# Editing a minibinder against an Arthrobacter Hpt domain-containing protein

The target is an Hpt domain-containing protein from Arthrobacter.

Target sequence: MRKPHIGKPPLVSWTVQSTLRDDVADPAGYTSFIRTYTEMWPGRYGRLAHSIRVNDWDQAMDAALSLRSSSEMLGAVNLARLALAVEQAIRSRRLHAAGMLLPGLKSCGEDTMSVLLRGSKPAGQQHAGNRA

Starting binder: NLLEEYEELEKEFKEAKKKGAPESVFIALRKKYWKLFPAYKNGIGVEDLTEEDIKEVTQIQMYLVLQA

Folding the sequences together gives this model.
């Protein structure tokens, strides 16, 4: 098993997370924000999936853009990229294309929230995507 | 300036919540946020911000992210 140096690209950028932590005055505030954000994931995904299913394009665009923007703020690079792909499909009114992206988005989001939670704990920093 | 835009958006969100505004109002407010954050990530309007301004913008961004 060896190979590629990109065998496990980080789901979350440590550089972005470190900057976010530095810009928050209170470490407990950062931890509370991460916990609240990760708890919101089922609702964020559910609103996106429902709005696509019922062709509510205003809600679908709102949900996709909200997901992409928050993912970019937290350094969730893969989730942001998938959210952008869904956003583009919604903008083009392509229901099937947007729907086909959702299972991968859901899986990526779940993995991303787990990484965020582990990375927000004091003891969980041993391979937190720290530089290379 | 960009901090003022974030401050106004935060104020609009808080006022809309206080009044119990309908969902369409929040969708419109989030559209404003969607334009501000990508510009911020790409450095547009950021070079004029002090370190204190950046921290204030960050706090507002954290608030707005949790309003989605």

All structures and binding outcomes here are computed, and none has been checked by experiment.

## Design 1: W34N, Q61V, L66N

Q: What happens when the starting binder takes W34N, Q61V and L66N?

A: Predicted affinity falls sharply, and the edits are dropped. Originally, binder Trp34 rests on target Leu65, Gln61 on target Met73, and Leu66 on target Phe33, Thr36, Tyr37 and Met40. The variant cannot be placed reliably, but small, polar asparagines probably cover these largely hydrophobic surfaces poorly.

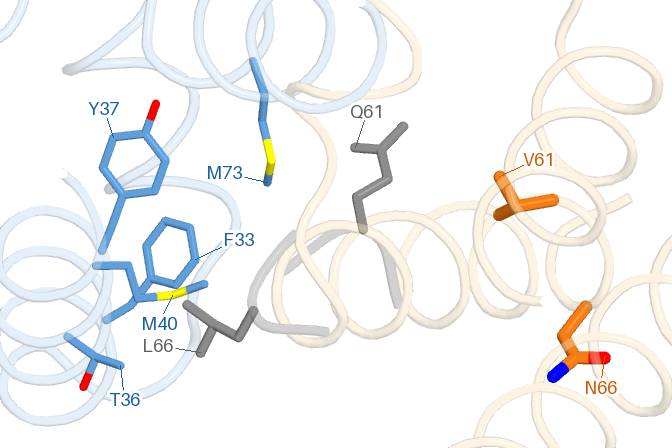
L66N and Q61V laid onto the earlier pose, with old side chains gray, new ones orange, and target Phe33, Thr36, Tyr37, Met40 and Met73 blue. In every panel, a dashed line is a polar contact in that particular model; the text counts only contacts that most of the models share.

## Design 2: K31M, E51R, A68S

Q: How does the starting binder respond to K31M, E51R and A68S?

A: Predicted affinity rises, making this the best design so far. Binder positions 31 and 51 previously had no stable partners. Now Met31 lies against target Leu65, and Arg51 forms a salt bridge with target Asp23. The binder's terminal Ser68 keeps alanine's backbone hydrogen bond to target Arg47 and adds bonds to target Arg44 and Ser66. Any of the three could contribute.

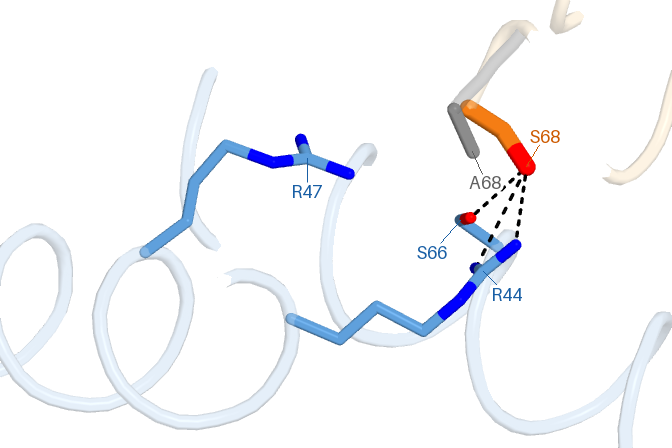
A68S beside target Arg44, Arg47 and Ser66.

## Design 3: W34Y, P38D, M62I

Q: With those edits kept, what do W34Y, P38D and M62I do?

A: The calculation strongly favors them, and this becomes the best design so far. Like tryptophan, binder Tyr34 covers target Leu65 and Ser66, but it also hydrogen-bonds to target Asp62 and the backbone of Asp62 and Ser66. Binder Asp38, replacing a proline with no lasting contact, pairs with target Arg68, though the target's like-charged Glu72 is close. Ile62 keeps methionine's contact with target Phe33 but loses Val24. The new polar bonds plausibly outweigh the losses, which include binder Ser68's bond to target Arg44.

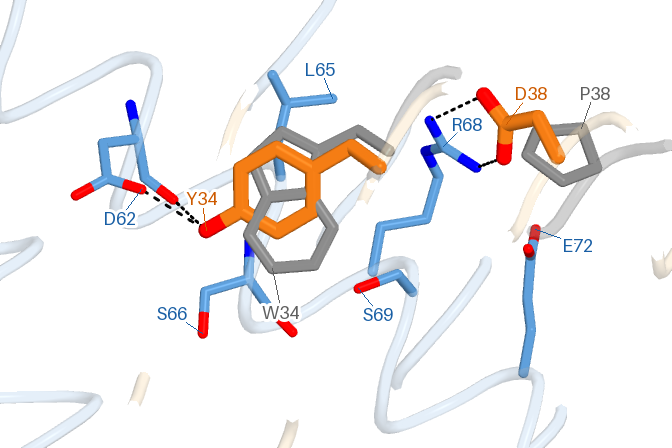
W34Y and P38D with target Asp62, Leu65, Ser66, Arg68 and Glu72.

## Design 4: M31K, F37Y, I62M

Q: What if design 3 takes F37Y and the reversions M31K and I62M?

A: Predicted affinity is lower, so design 3 stays. Binder Lys31 gives up methionine's packing against target Met61, Asp62 and Leu65. That loss may outweigh binder Tyr37's new hydrogen bond to the backbone of target Met73 and the wider reach of binder Met62.

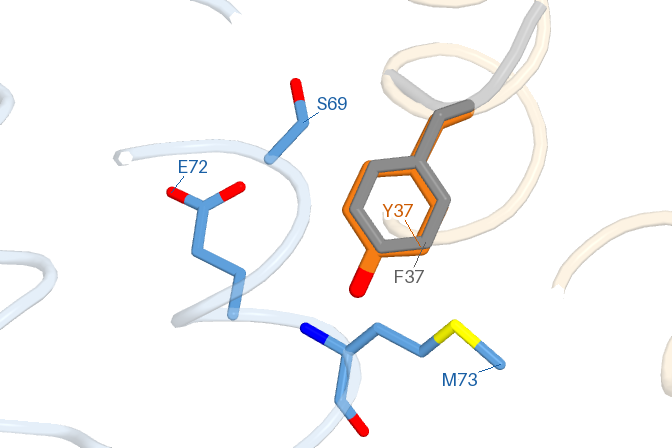
F37Y beside target Ser69, Glu72 and Met73.

## Design 5: R30L, F37P, S68Y

Q: Where do R30L, F37P and S68Y take design 3?

A: They are predicted to destabilize the complex greatly. No dependable pose emerges, but leucine cannot reproduce binder Arg30's salt bridge to target Asp62. Proline removes the ring lying on target Ser69, Glu72 and Met73, and may distort the binder's second helix.

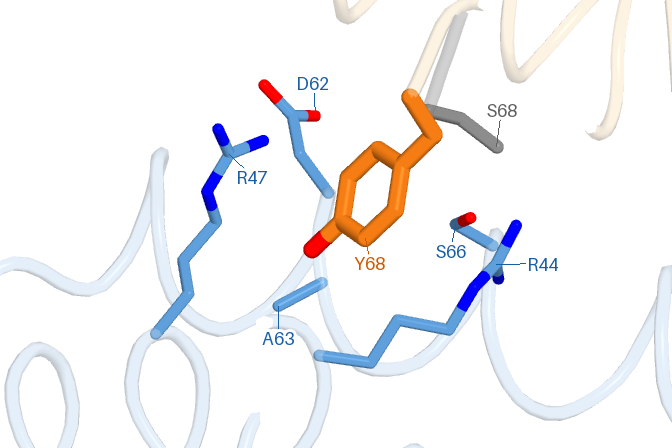
S68Y with target Arg44, Arg47, Asp62 and Ser66.

## Design 6: I27M, R30P, F37W

Q: How do I27M, R30P and F37W compare with design 3?

A: The calculation disfavors them. Binder Met27 still meets target Asp62, and Trp37 adds a hydrogen bond to target Glu72. However, binder Pro30 only grazes Asp62, so the lost salt bridge and a proline within a helix are likely costs.

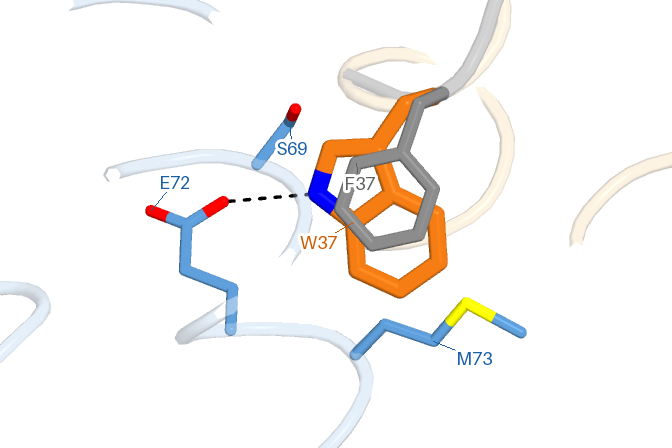
F37W beside target Ser69, Glu72 and Met73.

## Design 7: Y34V, I62K, L66T

Q: Suppose design 3 receives Y34V, I62K and L66T. What follows?

A: Predicted affinity falls steeply, leaving the binding geometry uncertain. Valine cannot supply binder Tyr34's hydrogen bonds. The other edits put a charge and a small polar group where binder Ile62 and Leu66 covered target Phe33, probably a poor match for its ring.

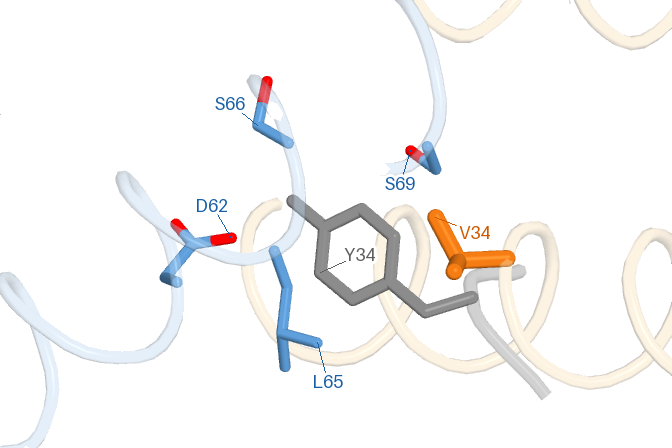
Y34V laid onto the earlier pose, near target Asp62, Leu65, Ser66 and Ser69.

## Design 8: Y34M, V65M, S68Y

Q: What comes of Y34M, V65M and S68Y?

A: Predicted affinity is far lower than for design 3. Binder Met65 preserves valine's contacts, including target Phe33, Tyr37 and Ser70. Met34 loses the hydrogen bonds to target Asp62 and Ser66, and Tyr68 those to target Arg47 and Ser66. Losing both sets may explain the drop.

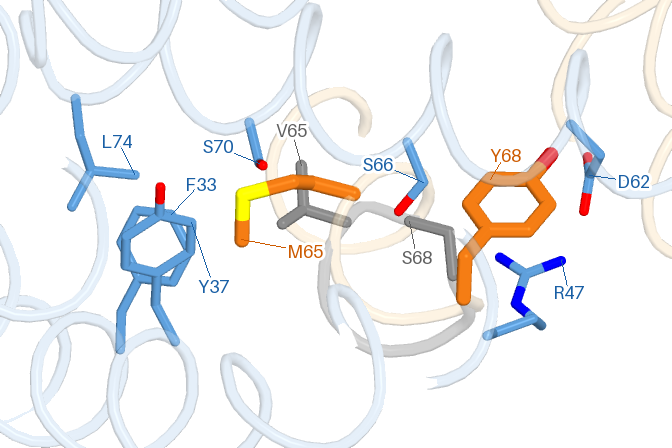
V65M and S68Y with target Phe33, Tyr37, Arg47, Ser66 and Ser70.

## Design 9: Y34F, K55P, S68L

Q: How does design 3 fare with Y34F, K55P and S68L?

A: The calculation strongly disfavors the combination. Binder Phe34 still covers target Leu65 and Ser66 but has no hydroxyl for hydrogen bonding. Binder Leu68 loses serine's bonds, while Pro55 scarcely reaches target Asp23, lysine's former partner, and may strain the third helix.

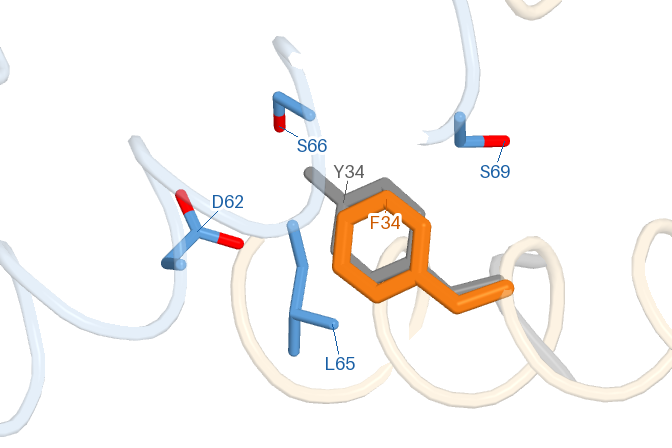
Y34F beside target Asp62, Leu65, Ser66 and Ser69.

## Design 10: R30M, F37Y, K41F

Q: What should we expect from R30M, F37Y and K41F?

A: Predicted affinity falls far below that of design 3, and no trustworthy pose is found. Binder Lys41 only brushed target Glu72, and tyrosine can keep binder Phe37's packing, as design 4 shows. Suspicion therefore falls on losing Arg30's salt bridge to target Asp62, although that edit is not isolated.

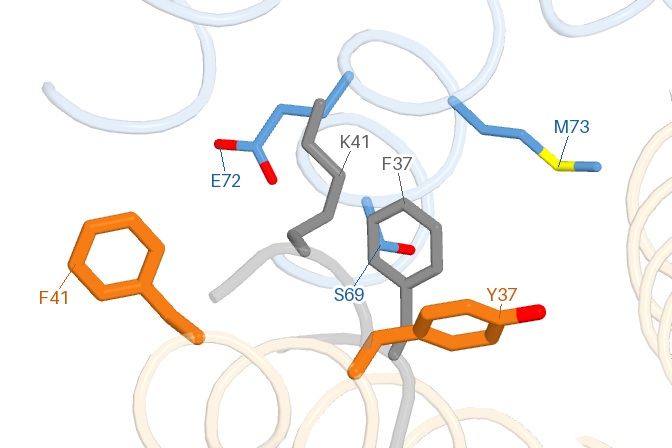
F37Y and K41F laid onto the earlier pose, near target Ser69, Glu72 and Met73.

## Design 11: Y40N, K41S, Q61R

Q: And if design 3 takes Y40N, K41S and Q61R?

A: These edits are predicted to destabilize the complex. Binder Asn40 loses a marginal contact with target Asp23, Ser41 still skims target Glu72, and Arg61 rests on target Met73 as glutamine did. These small differences do not explain the result.

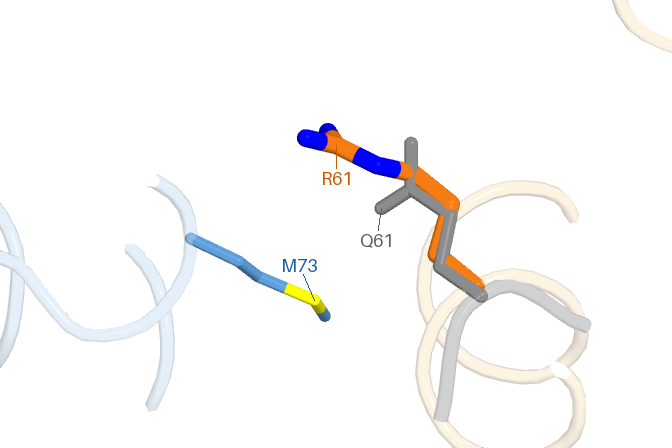
Q61R beside target Met73.

## Design 12: I27H, R30H, L66I

Q: What effect do I27H, R30H and L66I have?

A: Predicted affinity is about unchanged, and design 3 remains the best design so far. Both histidines hydrogen-bond to target Asp62, perhaps compensating for the missing salt bridge. Binder Ile66, hydrophobic like leucine, maintains contact with target Phe33 and Thr36.

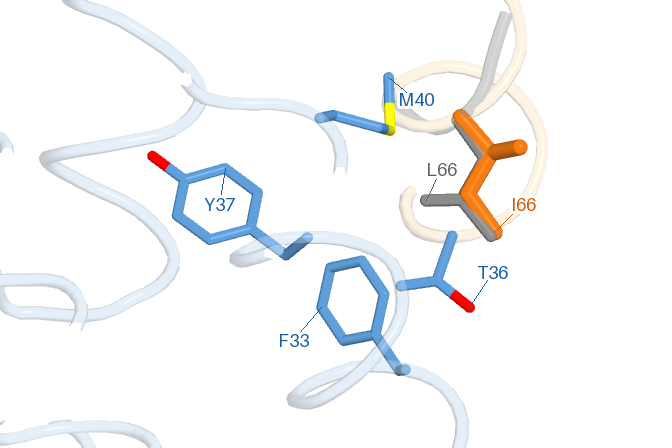
L66I with target Phe33, Thr36, Tyr37 and Met40.

## Design 13: R30I, Y34H, L66S

Q: How do R30I, Y34H and L66S affect design 3?

A: Predicted affinity is much lower, with no credible placement of the binder. Isoleucine cannot pair with target Asp62, histidine may not reach binder Tyr34's partners, and serine offers target Phe33 little hydrophobic surface. All three are possible causes.

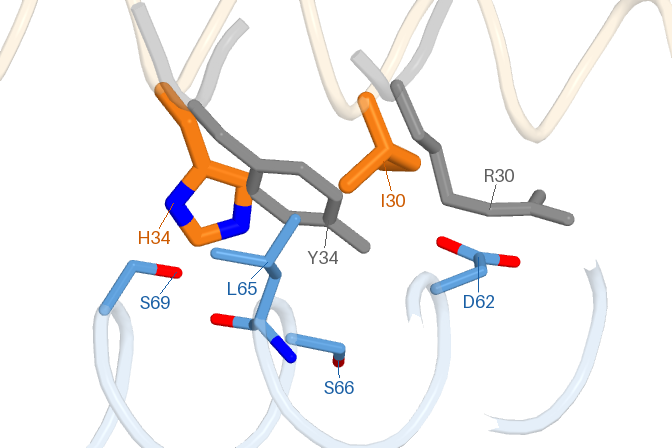
Y34H and R30I laid onto the earlier pose, near target Asp62, Leu65, Ser66 and Ser69.

## Design 14: I27A, R30I, K55Q

Q: What does the calculation make of I27A, R30I and K55Q?

A: It strongly disfavors them relative to design 3. Binder Gln55 retains contact with target Asp23, but the pose shifts. Target Asp62 loses its interactions with binder positions 30, 31 and 34, and the short Ala27 hardly reaches it. This suggests that Asp62 helps anchor the second helix.

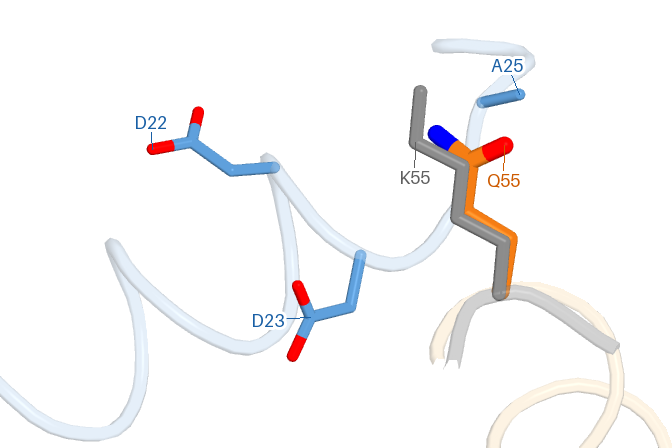
K55Q with target Asp22, Asp23 and Ala25.

## Design 15: E23P, Y34F, L66M

Q: Where do E23P, Y34F and L66M lead?

A: Predicted affinity holds roughly level, so design 3 is retained. Binder Phe34 loses tyrosine's hydrogen bonds. However, Pro23 removes a negative charge near target Asp62 and touches target Asp58 and Gln59, while binder Met66 extends leucine's packing to target Tyr37 and Met40. These gains may offset the loss.

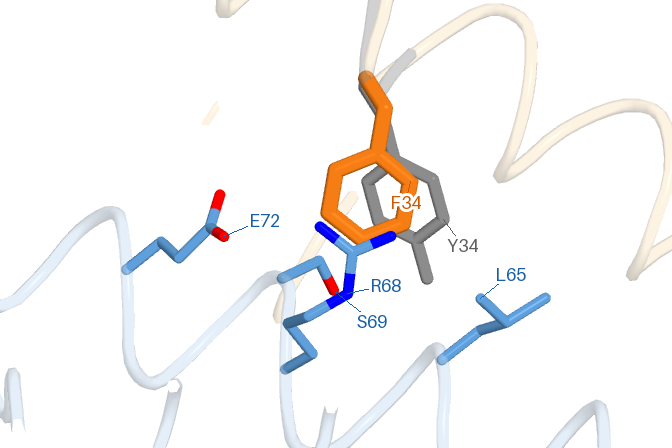
Y34F with the old binder laid onto the new pose, near target Leu65, Arg68, Ser69 and Glu72.

## Design 16: F37Y, Q61L, L66R

Q: What happens to design 3 with F37Y, Q61L and L66R?

A: Predicted affinity falls sharply. Binder Tyr37 adds a bond to the backbone of target Met73, and Leu61 keeps glutamine's contact with that residue. Binder Arg66 loses target Thr36 and brings a charged side chain against target Phe33, the likeliest cost.

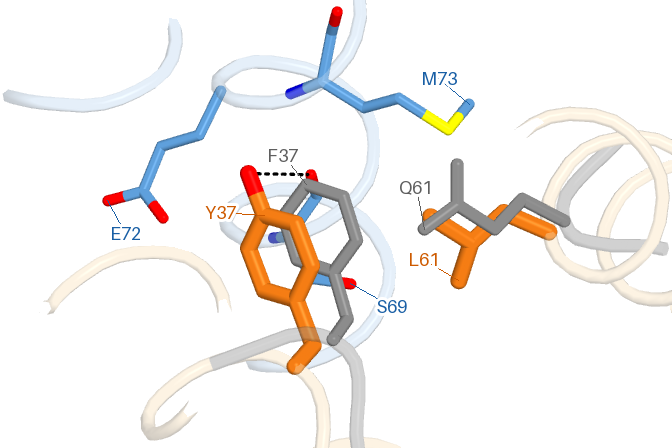
F37Y and Q61L with target Ser69, Glu72 and Met73.

## What this target wants from a binder

Design 3 is best overall, carrying K31M, W34Y, P38D, E51R, M62I and A68S. Its interface is modelled with confidence, and its predicted affinity is far higher than at the start.

Final binder: NLLEEYEELEKEFKEAKKKGAPESVFIALRMKYYKLFDAYKNGIGVEDLTREDIKEVTQIQIYLVLQS

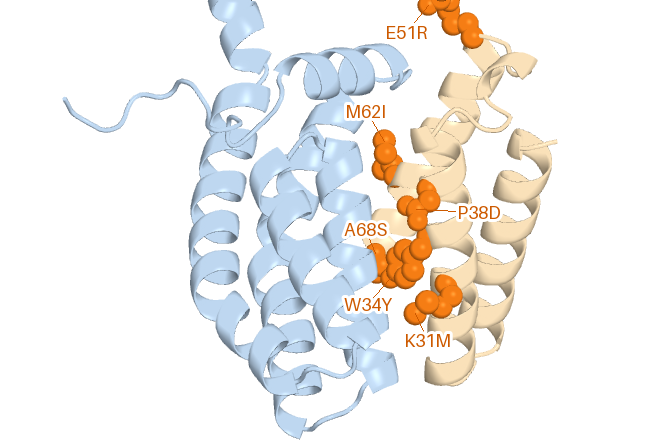
The final complex, with the target pale blue, the binder pale orange, and side chains that differ from the start as orange spheres.

Because the edits come in groups, individual preferences are inferences. On the binder's second helix, the predictions favor a polar partner for target Asp62 at position 30, either arginine or histidine accompanied by His27. They also favor hydrophobic Met31 against target Leu65, Phe37 over target Met73, and acidic Asp38 beside target Arg68. Binder position 34 suits an aromatic ring, with tyrosine adding hydrogen bonds and phenylalanine tolerated in one combination.

On the third helix, the predictions favor hydrophobic binder residues at 62, 65 and 66 around target Phe33, with leucine, isoleucine or methionine at 66. At the binder's end, small Ser68 offers hydrogen bonds to target Arg47 and Ser66.

The disfavored combinations suggest what to avoid in the binder: nonpolar residues at 30, polar or charged ones at 66, bulky ones at 68, and proline at 30, 37 or 55.